The target is a DUF4367 domain-containing protein from Bacteroidota.

Target sequence: MRKIKCIFLVAVGSFLWASCNSKTADKATEVSKVTTEVSANKTEISEEDYKEGKWLEQLPEKKPLTLGQLEASVPKSLNGMPLIKVVDDSKNGRAGIKAVYSNTDNPSKEAIHINFFITDGAGEEGYKHLKSTFNMLKFPIHTNDGVKISKIEDWNNKRLATNQRLVKDKWISHTEFIQNQRFHLKIEGQNLKAEQLSEALNTISQLSFPE

Starting minibinder: MLEEAKELVKDFLEINKDRPDIKQYMRDFLKEYNKKKDEKERKKLLEDTFNFMKDFMQWYMGEEEIDINDLSDDEKEELFKFLLKEVEEYVNSN

All structures here are generated by a model, and all binding effects are predicted from them rather than measured.

## Candidate 1: R19H

What happens when R19H shortens a side chain in a binder loop?

Prediction: Computed binding goes down. Binder R19 hydrogen-bonds to the backbone of target F139 and P140 and rests against I141, whereas H19 only grazes P140 and I141. Histidine probably lacks the reach for these interactions, and new contacts from binder F56 and W59 in the shifted pose do not appear to compensate. R19 stays.

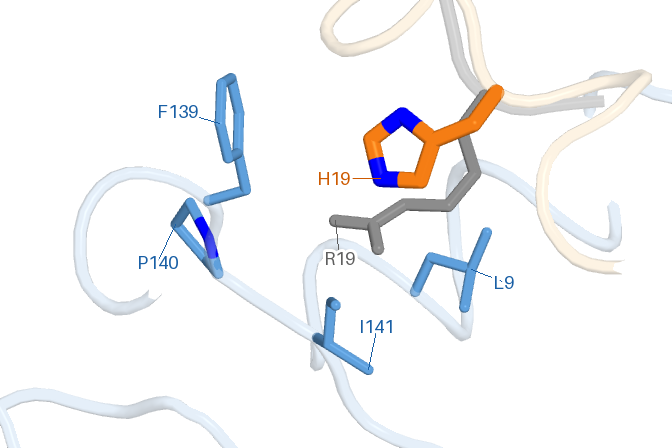
R19H, with the old side chain gray, the new one orange, and target L9, F139, P140 and I141 blue. Here and below, any dashes link polar atoms that lie close in one sampled model; some don't hold up in repeat predictions, and the text doesn't count them.

## Candidate 2: K44R

Does K44R, which exchanges one positive residue for another in binder helix 3, matter?

Prediction: Predicted binding is essentially unchanged. The lysine only brushes target E124, Y127 and K128, while arginine forms a salt bridge with E124. The pose also shifts, costing binder R19 its hydrogen bond to target F139, so gain and loss may cancel. The mutation is dropped.

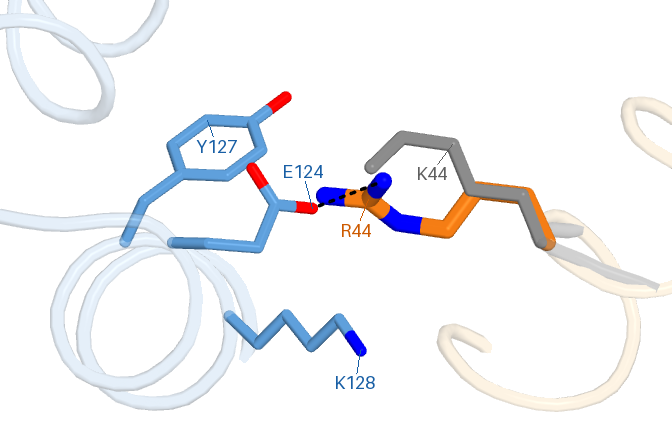
K44R beside target E124, Y127 and K128, with the old binder overlaid on the new pose.

## Candidate 3: E47A, G62N, N69S

How does the binder fare with E47A in helix 3 and the loop mutations G62N and N69S?

Prediction: It ranks lower. Alanine gives up the salt bridge to target K128. Binder N62 settles against target R165, which glycine hardly reaches, and position 69 trades a glancing contact with target E125 for one with N92. As the pose moves, binder F52 gains a backbone hydrogen bond to target S132, and binder W59 loses its packing against target N163. The missing salt bridge is a plausible cause, but it is not tested alone. None is kept.

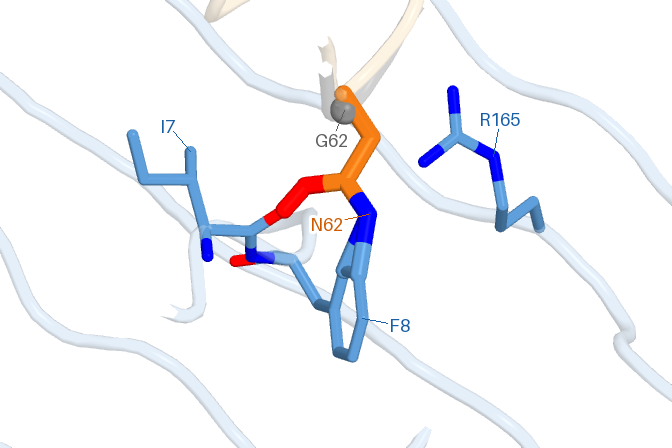
G62N with target I7, F8 and R165, the old binder overlaid on the new pose.

## Candidate 4: R19Y, D21E, D67N

What comes of combining D21E in binder helix 2 with R19Y and D67N in the loops?

Prediction: This candidate is predicted to bind more weakly. Binder Y19 keeps the contacts with target P140 and I141 but not the hydrogen bond to F139. Binder position 21 moves from target F139 to P140, while binder N67 still hydrogen-bonds to target N92. In the shifted pose, binder W59 loses its backbone hydrogen bond to target N163. These losses may outweigh added packing by binder F56 and Y60, though no single mutation can be blamed. The starting design stands.

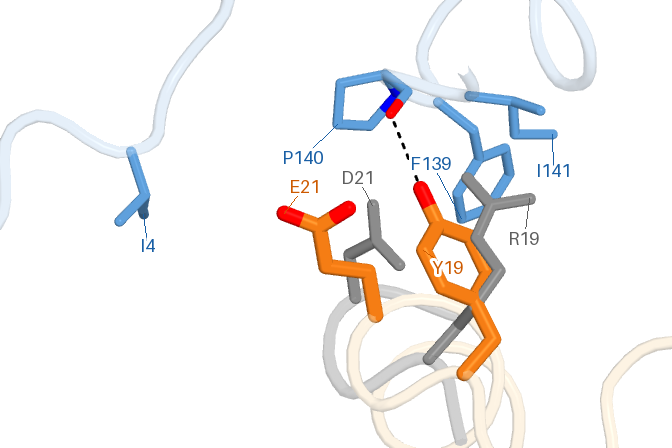
R19Y and D21E with target I4, F139, P140 and I141.

## Candidate 5: E88K

What does reversing a charge in binder helix 4 with E88K do?

Prediction: Computed binding holds about level. The pose shifts, but neither side chain makes lasting contact with the target, which probably explains the indifference to charge. E88 is retained.

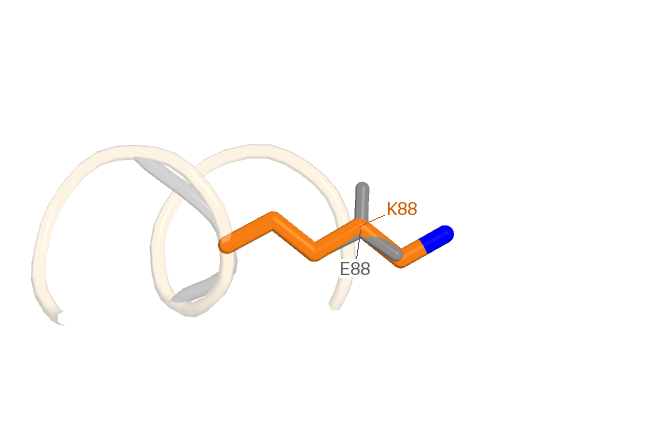
E88K, with the old binder overlaid on the new pose and no target residue near enough to draw.

## Candidate 6: R19Y, F56Y, Y60P

Where does the binder rank with R19Y in the loop plus F56Y and Y60P in helix 3?

Prediction: It ranks far lower. No reliable pose emerges, so the new contacts are unknown. In the starting design, binder F56 lies against target M136, and binder Y60 touches target S150 and makes backbone hydrogen bonds with K148 and N163. Proline removes the aromatic ring and can distort a helix, making Y60P a reasonable suspect, although the other mutations may contribute. All are discarded.

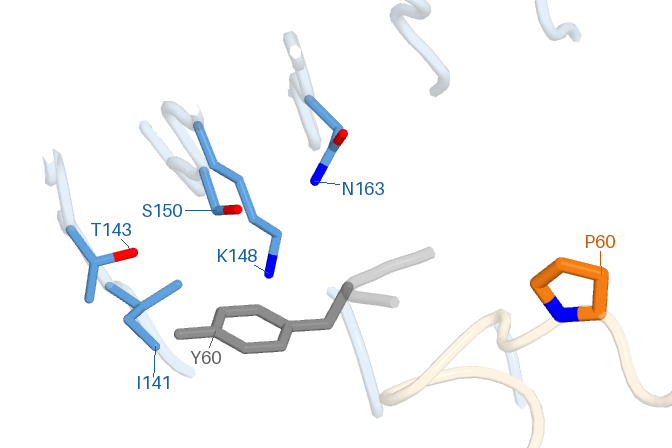
Y60P overlaid on the earlier pose, with target I141, T143, K148, S150 and N163.

## Candidate 7: I22Y

How does I22Y, which puts an aromatic ring in binder helix 2, play out?

Prediction: Computed binding goes up. Both residues sit against target F139, and tyrosine may offer that ring a broader, better-matched surface. The pose adjusts too: binder F56 moves from target M136 to I141, and binder R19 loses its hydrogen bond to target F139, which therefore seems dispensable. This becomes the best design so far.

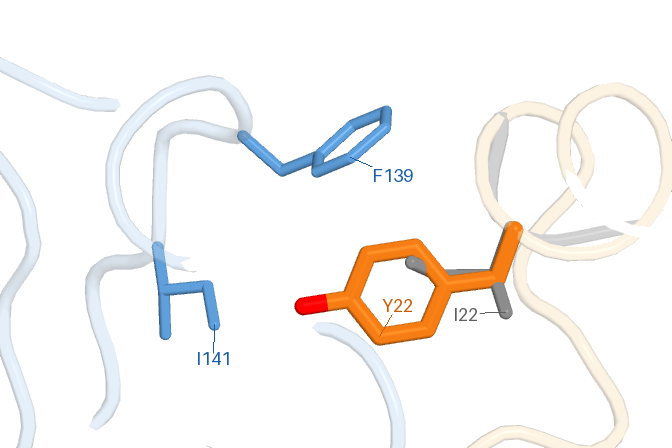
I22Y beside target F139 and I141, with the old binder overlaid on the new pose.

## Candidate 8: D55K, W59F, M61E

With Y22 in place, what follows from D55K, W59F and M61E, all in binder helix 3?

Prediction: The binder is predicted to bind more tightly. Its D55 hydrogen-bonds to target S132 and the T133 backbone. The longer K55 instead lies along S132, T133 and M136 and forms a salt bridge with target E176. Binder E61 adds a salt bridge to target K148, where methionine only skims target R165.

Binder F59 keeps much of the tryptophan's packing, against target M136, S150, I152 and A161 through N163. It gives up contact with target I141 and K151 and hydrogen bonds to T162 and H174, while binder R19 also leaves I141. The new charge pairs may drive the gain, but the individual effects cannot be separated. All three mutations join the best design so far.

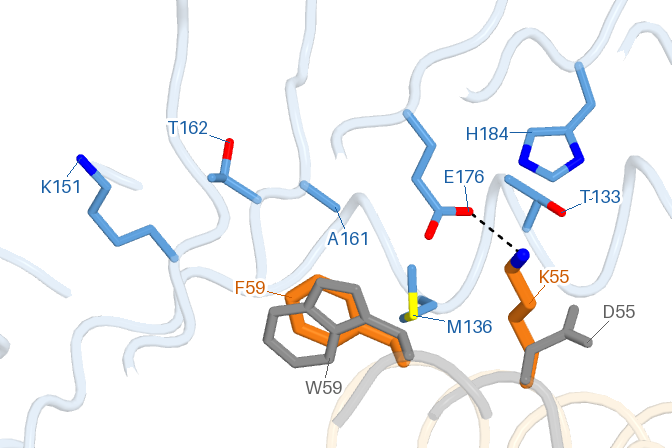
W59F and D55K with target T133, M136, K151, A161, T162, E176 and H184.

## Candidate 9: E39P

What is the effect of E39P, a proline at the start of binder helix 3?

Prediction: The design ranks about the same. Neither residue has a steady partner on the target, and proline is generally tolerated in a helix's first turn, where its missing amide hydrogen is not needed. The mutation is not carried forward.

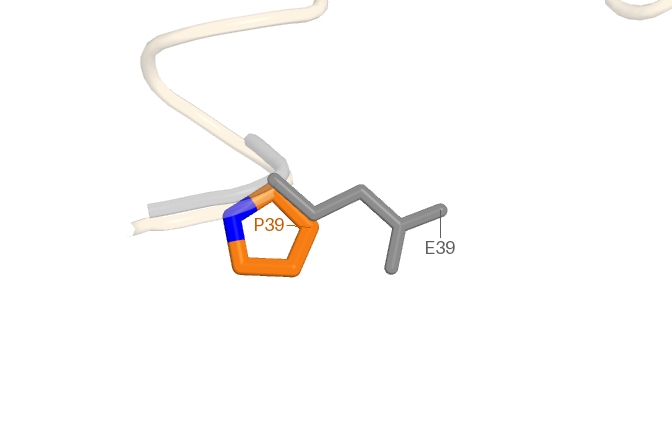
E39P, with no target residue close enough to show.

## Candidate 10: D38S

Does D38S, in the binder loop just before helix 3, change anything?

Prediction: Predicted binding stays much as it is. Neither residue engages the target consistently, so the lost charge probably matters little to the interface. D38 remains.

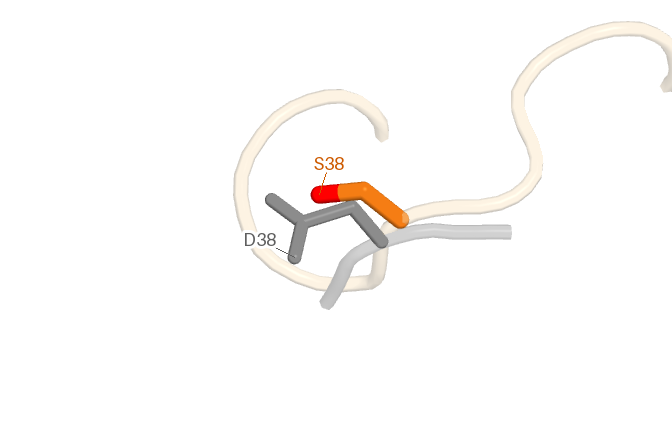
D38S, with no target residue within drawing range.

## Candidate 11: K81E

How does the binder respond when K81E turns a helix 4 charge negative?

Prediction: Computed binding hardly moves. Like position 88, this site makes no sustained target contact with either charge, suggesting that it contributes little to recognition. K81 stays.

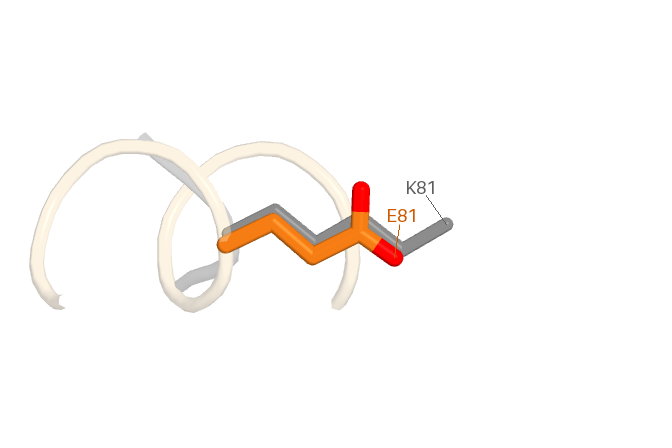
K81E, with no target residue nearby to draw.

## Candidate 12: D21K, E47A, F59N

What if the binder takes D21K in helix 2 along with E47A and F59N in helix 3?

Prediction: Predicted binding is greatly reduced. The binder cannot be placed with confidence, so only the old contacts offer clues. Binder D21 leans on target F139, binder E47 pairs with target K128, and binder F59 covers a patch including target M136, I152 and A161. Small, polar asparagine probably suits that nonpolar surface poorly. E47A also appears in the lower-ranked candidate 3, however, and no mutation here is isolated. None is adopted.

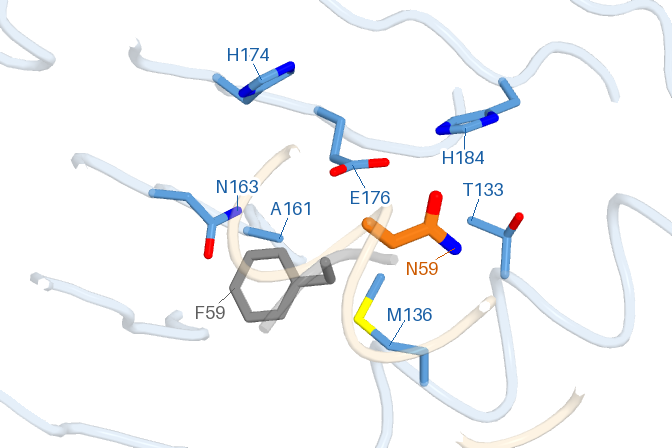
F59N with target T133, M136, A161, N163, H174, E176 and H184.

## Candidate 13: K43I

What does K43I, a nonpolar replacement in binder helix 3, bring?

Prediction: It ranks about level with the best design so far. Position 43 has no steady target contact before or after. Elsewhere, binder E65 loses its salt bridge to target K91 at no apparent cost. The mutation is left out.

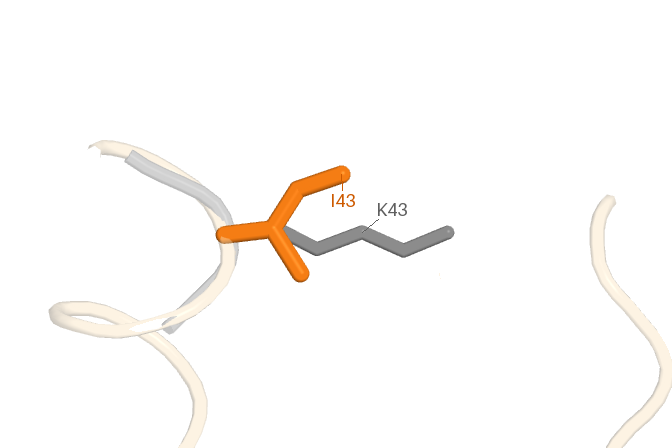
K43I, with no target residue near enough to appear.

## Candidate 14: E39P, E41K, K43I

How do E39P, E41K and K43I behave together, early in binder helix 3?

Prediction: Computed binding is about the same. None of these positions holds a target contact in either form. The pose shifts and binder K44 gains a hydrogen bond to target Y127, without evident benefit. The combination is set aside.

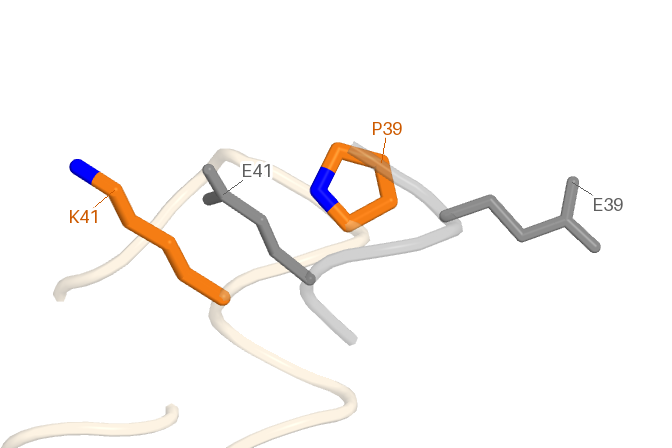
E39P and E41K, with no target residue close enough to draw.

## Candidate 15: K17F

What happens when K17F places an aromatic ring in a binder loop?

Prediction: Predicted binding is effectively unchanged. Neither side chain settles against the target. Elsewhere, binder K44 gains a salt bridge with target E57, and binder E65 and D67 gain contacts with target N92 as E65 releases target K91. These peripheral exchanges seem to add little overall. K17 is kept.

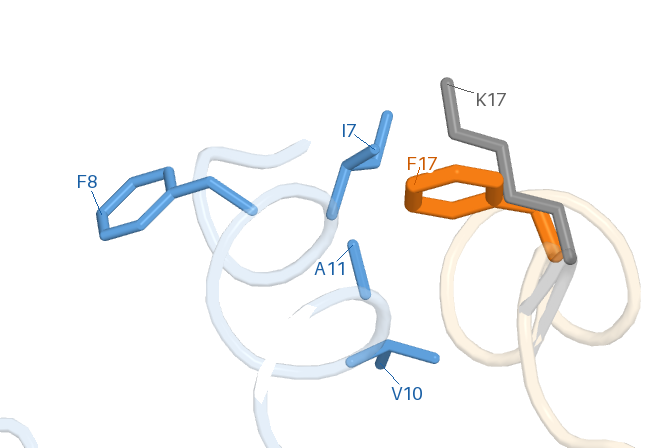
K17F with target I7, F8, V10 and A11.

## What the target wants

The best design overall is candidate 8, which carries I22Y, D55K, W59F and M61E. It ranks higher than the start, and its interface is predicted with confidence.

Final sequence: MLEEAKELVKDFLEINKDRPDYKQYMRDFLKEYNKKKDEKERKKLLEDTFNFMKKFMQFYEGEEEIDINDLSDDEKEELFKFLLKEVEEYVNSN

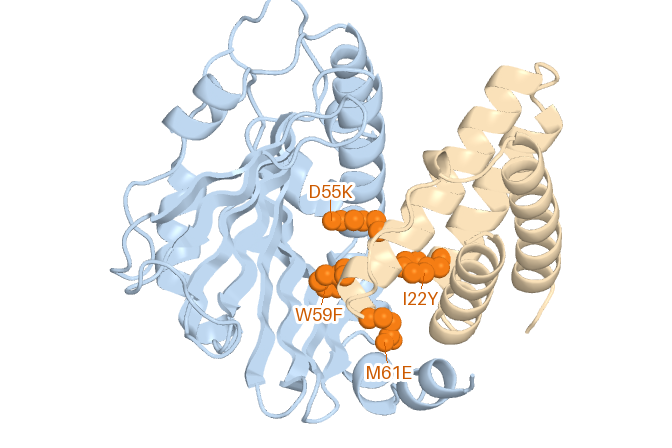
The final complex, with the target pale blue, the binder pale orange, and the I22Y, D55K, W59F and M61E side chains as orange spheres.

The predictions favor an aromatic core. Binder Y22, Y25 and F52 gather around target F139, binder F56 meets target I141, and binder F59 covers target M136, I152 and A161. Binder Y60 extends this surface to target I7, K148 and S150.

Around that core, the favored design matches charges: binder E47 with target K128, D48 with target K131, K55 with target E176, and E61 with target K148. Arginine, which reaches the target P140 backbone, is preferred to histidine at binder position 19.

The predictions argue against proline at binder position 60, a small polar residue at 59 and removing the acid at 47, although each warning comes from combined mutations. The changes tried at binder positions 17, 38, 39, 41, 43, 44, 81 and 88 leave computed binding about the same.